The target was a thioredoxin-like fold domain-containing protein from Bacteria candidate phyla.

Target sequence: MILKIFISPNCPNCPPAKELGKKLEYEKADKINVEWYDITEVDGMAEGAFYSIQATPSFVLINESGQEIKSWRGETPTPDEIFEKAR

Starting minibinder: SGIEEELEREEKEFKRKIKEKIKELLEKMGIKPDEDALAFLKSPEGQEIIRPADAFKADMQARLDAAAAQQ

Computed backbone of the complex, before any changes:
């Protein structure tokens, strides 16, 4: 699974999102790959456009087939919400 | 795996074209994305990029579903 995390530098709600993403990279690297996208950079903006991101933080969960299975837009999920369907 | 690899390649190419279009629009409009990224994505210009991406994703899903049904 891939978790795409969309953030920006001046994002008041992004600190919990950054903390979650770092925790997943440290503790769950064998179960999920975290990708970071800064929407103020062209690469991150392009990815944001592709996934229709209109708020930060946002999260898009991608399965092994490359399909979006869930997203959290303008909010930070719990780890349980991320893994509930990927057990 | 053949269809999934093909779709991954197509998705990467589609995203590359989005990136080029964004660069073109930002240069034409004289905008730096650092403070206005969300505003751009919500703008009519940004929505013209998002709408085709939504269509592409819908087509990708339909092709995956069709391949699964034929297996």

All structures and binding outcomes here were predicted by computer rather than measured.

## Round 1: Glu4 and Phe14

The binder's first helix took two substitutions, Glu4 to Ala and Phe14 to Tyr. Glu4 had hydrogen-bonded to target Ser65, and Phe14 had rested against target Phe50. The pair left the predicted hold on the target about as it was. Ala4 made no lasting contact, while Tyr14 still met Phe50. The Ser65 bond may have been dispensable, unless the two effects cancelled. The starting design remained the current lead.

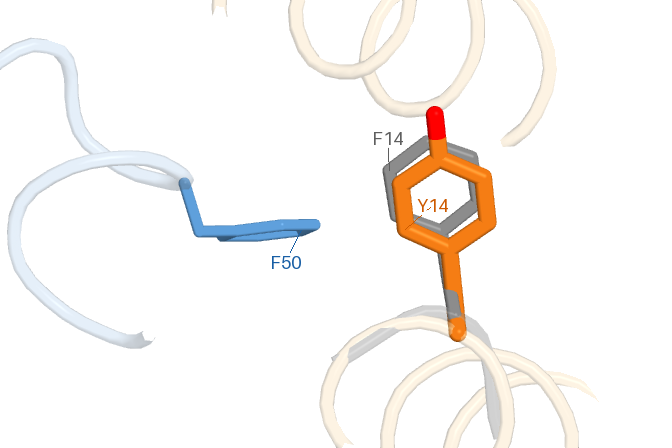
Phe14 to Tyr beside target Phe50, with the old side chain gray, the new one orange and the target residue blue. Dashes in these pictures mark polar contacts in a single prediction; the text goes by what most predictions agree on, which may be fewer bonds.

## Round 2: Asp34

Asp34, which grazed target Thr40 from the binder's second helix, was changed to Ala. Predicted affinity stayed about the same, and Asp was retained. Alanine brushed Thr40 just as lightly, suggesting that the carboxylate contributed little.

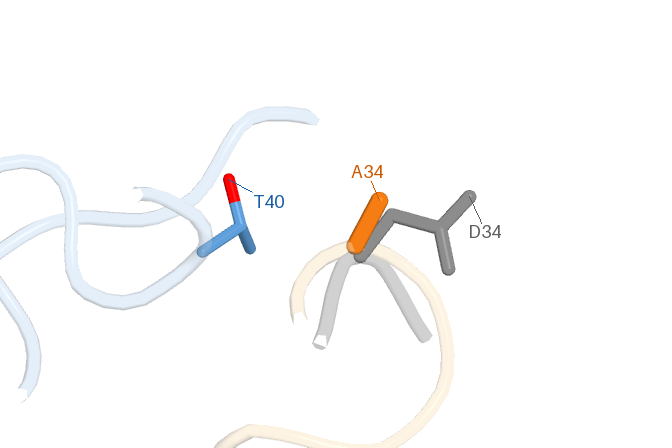
Asp34 to Ala, with target Thr40.

## Round 3: Phe40

Phe40 to Leu altered a second-helix binder residue that lay against target Met45. In the model, the binder held the target about as firmly, so the current lead stood. Leucine kept the contact, and binder Ala37 now reached Met45 too. A nonpolar side chain seemed sufficient here, aromatic or not.

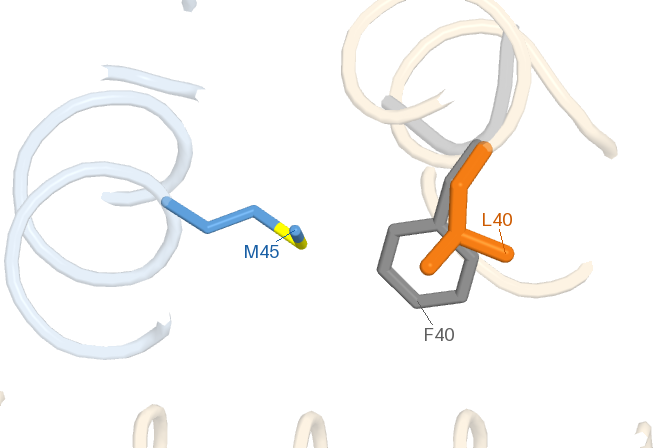
Phe40 to Leu, with target Met45.

## Round 4: Gln61 and Leu64

Gln61 to Asn and Leu64 to His were combined in the binder's third helix. Both original residues had met target Gln67, the glutamine through a hydrogen bond. The variant was predicted to bind about equally well and was set aside. Asn61 kept that bond, and His64 touched target Ser65 and Gln67. Binder Lys57 gained contact with target Tyr51, while binder Glu4 stopped packing against Ser65, so gains and losses may have balanced.

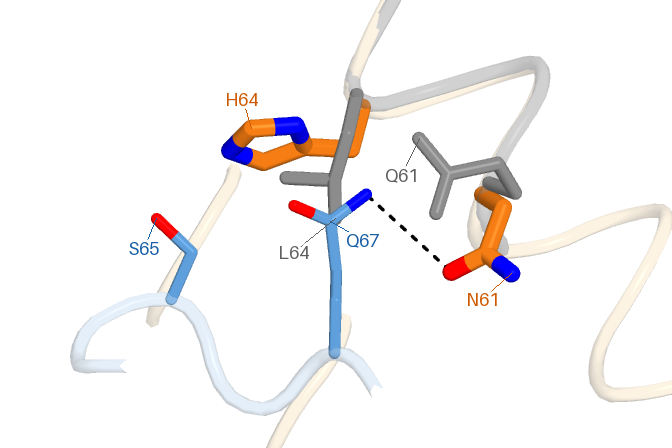
Gln61 to Asn and Leu64 to His, with target Ser65 and Gln67.

## Round 5: Leu41

Leu41 to Val shortened a side chain in the binder's second helix that had nestled against target Met45 and Ala49. The substitution left the modelled hold looser and was dropped. Valine lost both contacts and only skimmed target Ile53 and Gln54, and binder Glu4 no longer leaned on target Ser65. Valine probably lacked the reach to cover the nonpolar patch.

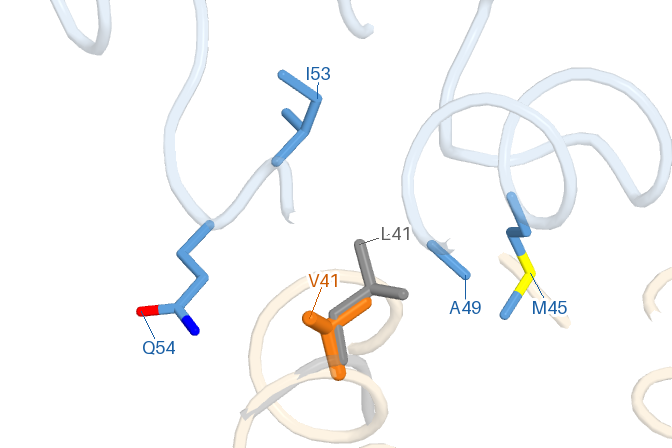
Leu41 to Val, with target Met45, Ala49, Ile53 and Gln54.

## Round 6: Ala37

Binder Ala37, seated in the second helix against target Ile39 and Thr40, was changed to Lys. Predicted affinity went down, so Ala stayed. Lysine kept both neighbors and added target Met45. Despite the extra contact, a long, charged side chain probably fitted poorly in this close, largely nonpolar spot.

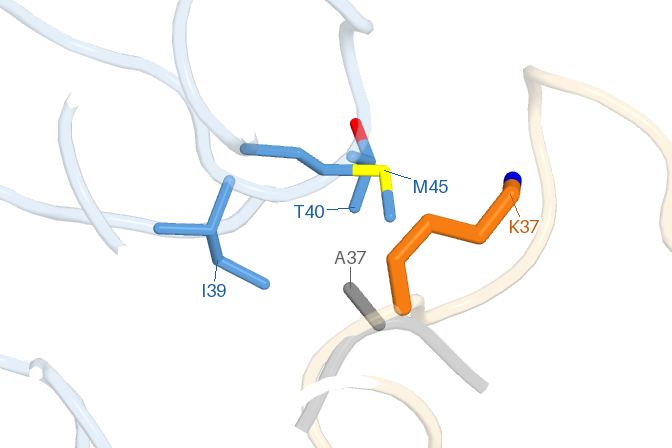
Ala37 to Lys, with target Ile39, Thr40 and Met45.

## Round 7: Pro33

Pro33 to Ser replaced a ring in the binder's second helix that had rested on target Thr40. The binder was predicted to hold the target about as firmly, and the current lead was unchanged. Serine scarcely reached Thr40, but binder Ile22 and Leu26 picked up target Val42, and binder Asp34 hydrogen-bonded to target Ser8. A shift in pose may have made up for the lost packing.

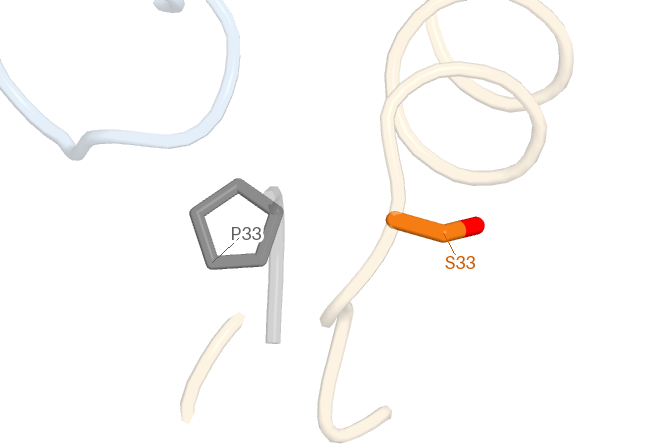
Pro33 to Ser, with the old binder overlaid on the new pose and no target residue near enough to draw.

## Round 8: Lys19

Lys19, in the binder's first helix, was changed to Tyr. It had touched target Val42 and formed a salt bridge with target Asp43. Computed binding came out about the same, and Lys was retained. Tyrosine lay against both residues without the salt bridge, while binder Lys23 lost touch with Val42. Either the charge pair mattered little or the ring compensated for it.

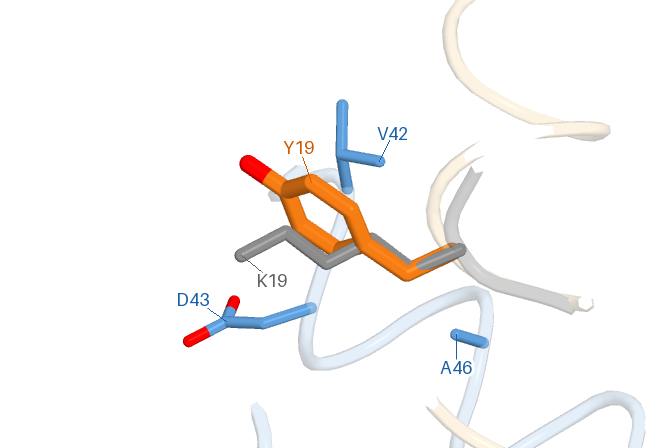
Lys19 to Tyr, with target Val42, Asp43 and Ala46.

## Round 9: Arg16

Arg16 to Lys changed a first-helix binder residue with no persistent target contact. This left the predicted hold essentially as it was, and the substitution was not adopted. Lysine also stayed clear of the target and kept the positive charge, which presumably explained the result.

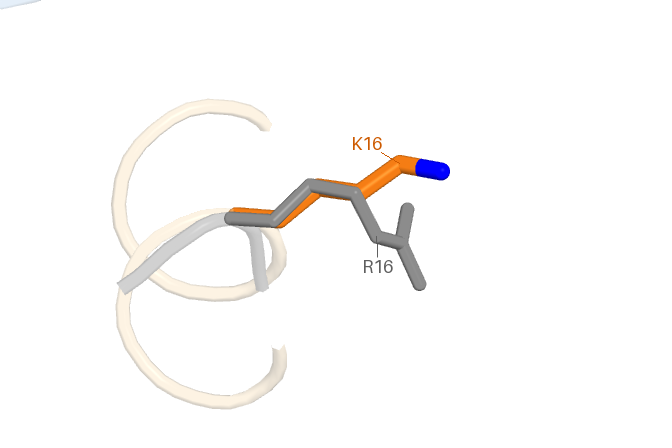
Arg16 to Lys, with no target residue close enough to show.

## Round 10: Gln61

Gln61 to Asn was now made alone, shortening the third-helix binder residue that hydrogen-bonded to target Gln67. Predicted affinity went up, and the variant became the current lead. Asn61 only grazed Gln67, but binder Asp65 formed a hydrogen bond to it, and binder Lys57 reached target Tyr51. The shorter amide may have let its neighbors settle more favorably. In round 4, His64 had apparently masked this benefit.

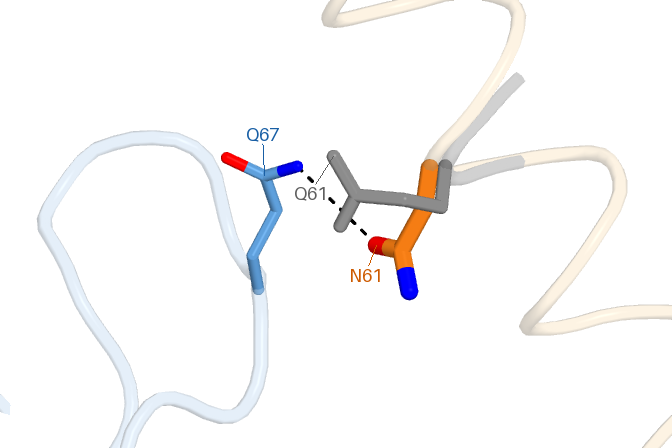
Gln61 to Asn, with target Gln67.

## Round 11: Asn61

The binder's new Asn61, in faint contact with target Gln67, was changed to Asp. The modelled binder held the target about as firmly, so Asn was carried forward. Aspartate hydrogen-bonded to Gln67, while binder Pro33 eased away from target Thr40. Across Gln, Asn and Asp, short length seemed to matter more than charge or a direct bond.

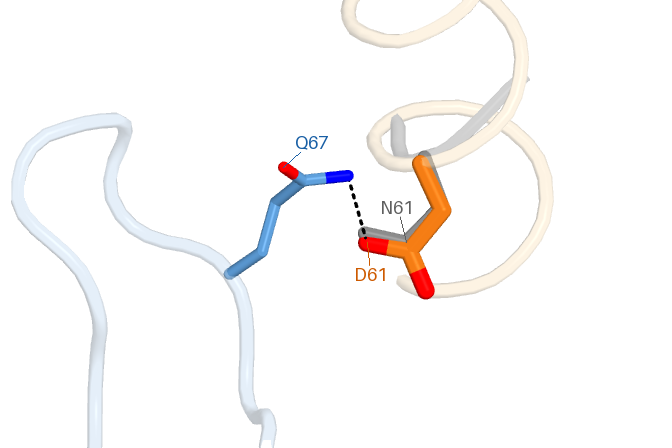
Asn61 to Asp, with target Gln67.

## Round 12: Ile22

Ile22 to Met was tried where the binder's first helix covered target Met45 and Ala46. The variant was predicted to bind worse than the current lead and was discarded. Methionine touched the same residues, so the contacts did not explain the loss. Its flexible chain may have fitted less snugly than branched isoleucine.

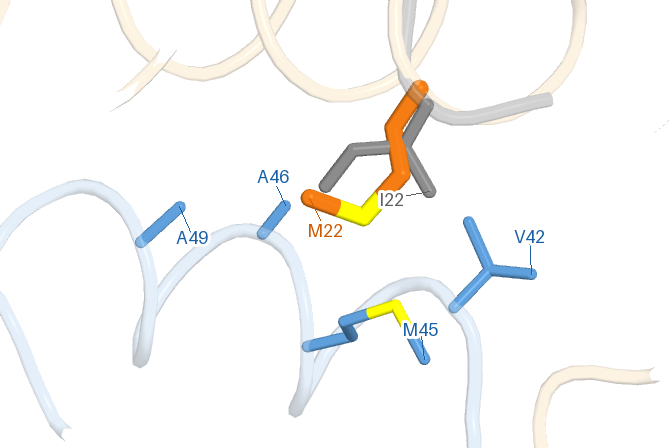
Ile22 to Met, with target Val42, Met45, Ala46 and Ala49.

## Round 13: Lys42 and Lys57

The binder received Lys42 to Arg in its second helix and Lys57 to Arg in its third. Lys42 had leaned on target Gln54, while Lys57 had touched target Phe50 and Tyr51 and hydrogen-bonded to the Phe50 backbone. Together the substitutions left the predicted hold tighter, and both joined the current lead.

Arg42 added a hydrogen bond to the Gln54 backbone, and Arg57 kept the lysine's contacts. Binder Gln47 and Ile50 also engaged Gln54, although binder Asp54 lost its bond to target Ser52 and binder Lys19 its packing against target Asp43. Arginine's longer reach and extra hydrogen-bond donors may have helped secure the target loop around Gln54, but neither substitution was tested alone.

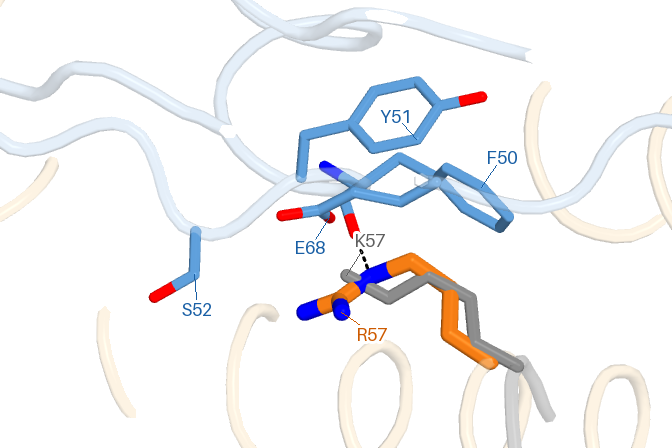
Lys57 to Arg, with target Phe50, Tyr51, Ser52 and Glu68.

## Round 14: Glu11 and Leu64

Glu11 to Phe in the binder's first helix was paired with Leu64 to His in its third. Glu11 had flanked target Phe50, and Leu64 had touched target Gln67. Predicted affinity fell sharply, and neither was kept. Phe11 still met Phe50, and His64 hydrogen-bonded to target Ser65 and Gln67. However, binder Glu4 lost Ser65 and binder Ile50 lost target Gln54. Crowding near Phe50 or competition for Ser65 could have been responsible, and the pairing left this unresolved.

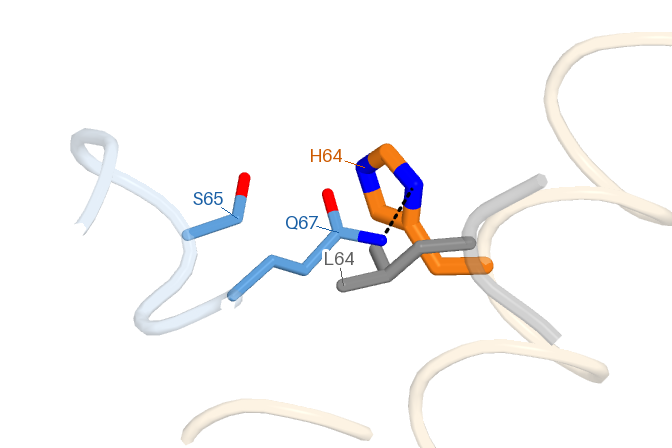
Leu64 to His, with target Ser65 and Gln67.

## Round 15: Pro33 and Asp54

Pro33 to Ala and Asp54 to Glu altered the binder's second and third helices. By now Pro33 only brushed target Thr40 and Met45, and Asp54 hardly reached target Ser52. With both substitutions, the binder was expected to hold the target about as firmly, so the current lead stood. Ala33 remained peripheral, binder Glu54 and Arg57 hydrogen-bonded to Ser52, and Arg57 formed a salt bridge with target Glu68. These polar contacts may have merely repaid the cost of displacing water.

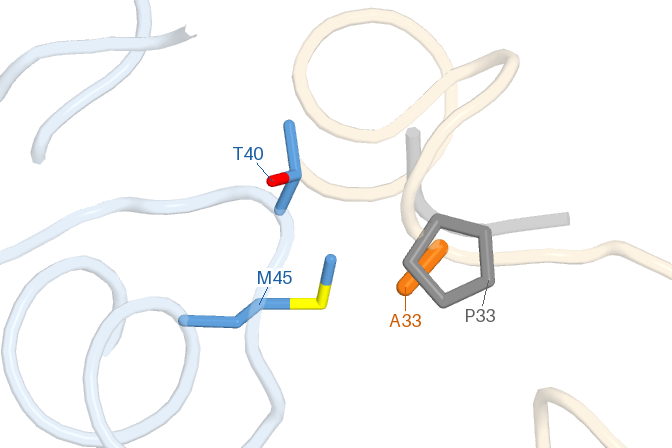
Pro33 to Ala, with target Thr40 and Met45.

## Round 16: Phe56

Phe56 to Leu removed a ring in the binder's third helix that had pressed against target Phe50. The variant was predicted to bind far worse and was rejected. Leucine made only glancing contact with Phe50, and binder Ile50 slipped off target Gln54. The smaller side chain probably left Phe50 incompletely enclosed.

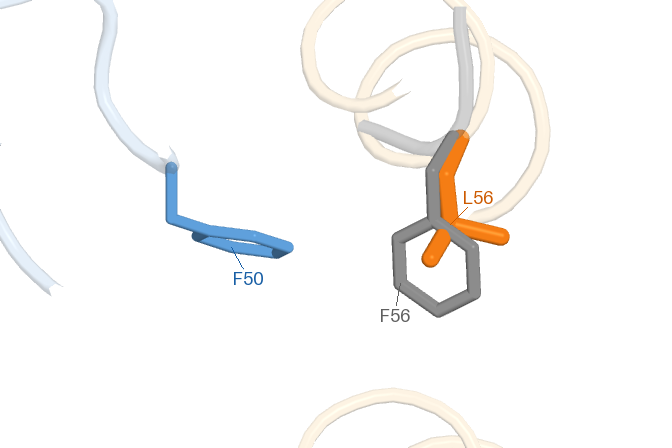
Phe56 to Leu, with target Phe50.

## The final design

The best design came from round 13 and carried Lys42 to Arg, Lys57 to Arg and Gln61 to Asn. Its predicted binding was far better than that of the starting design, and its interface was modelled with confidence.

Final sequence: SGIEEELEREEKEFKRKIKEKIKELLEKMGIKPDEDALAFLRSPEGQEIIRPADAFRADMNARLDAAAAQQ

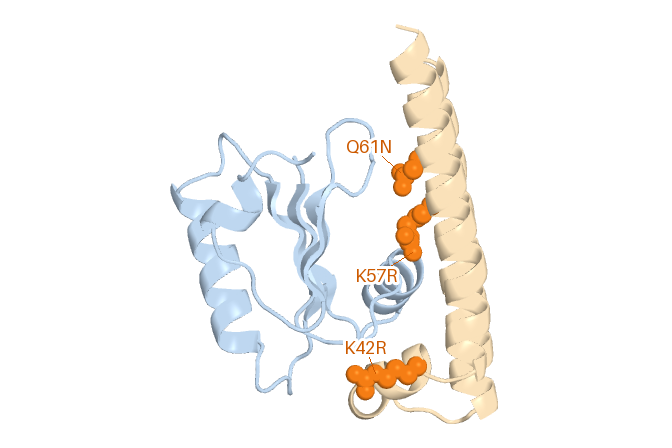
The final complex, with the target pale blue, the binder pale orange and the substituted side chains as orange spheres.

The predictions favored a binder that surrounded target Phe50, here with Glu11, Phe14, Lys15, Ile18, Ala53, Phe56 and Arg57. Binder position 56 strongly preferred the aromatic Phe to Leu. The adjoining nonpolar patch of target Met45, Ala46 and Ala49 was best served by Ile at binder position 22 and Leu at 41, while position 40 accepted Phe or Leu. A small Ala suited binder position 37, against target Ile39 and Thr40.

At the polar edges, the predictions favored arginines together at binder positions 42 and 57, bonding to the backbone of target Gln54 and Phe50, and a short Asn or Asp at binder position 61 near target Gln67. Binder positions 16, 19, 33 and 34 tolerated the substitutions tried. The changes to avoid in the binder were shrinking Leu41 or Phe56, placing Lys at 37 or Met at 22, and combining Phe11 with His64. Extra hydrogen bonds or salt bridges did not by themselves ensure better predicted binding.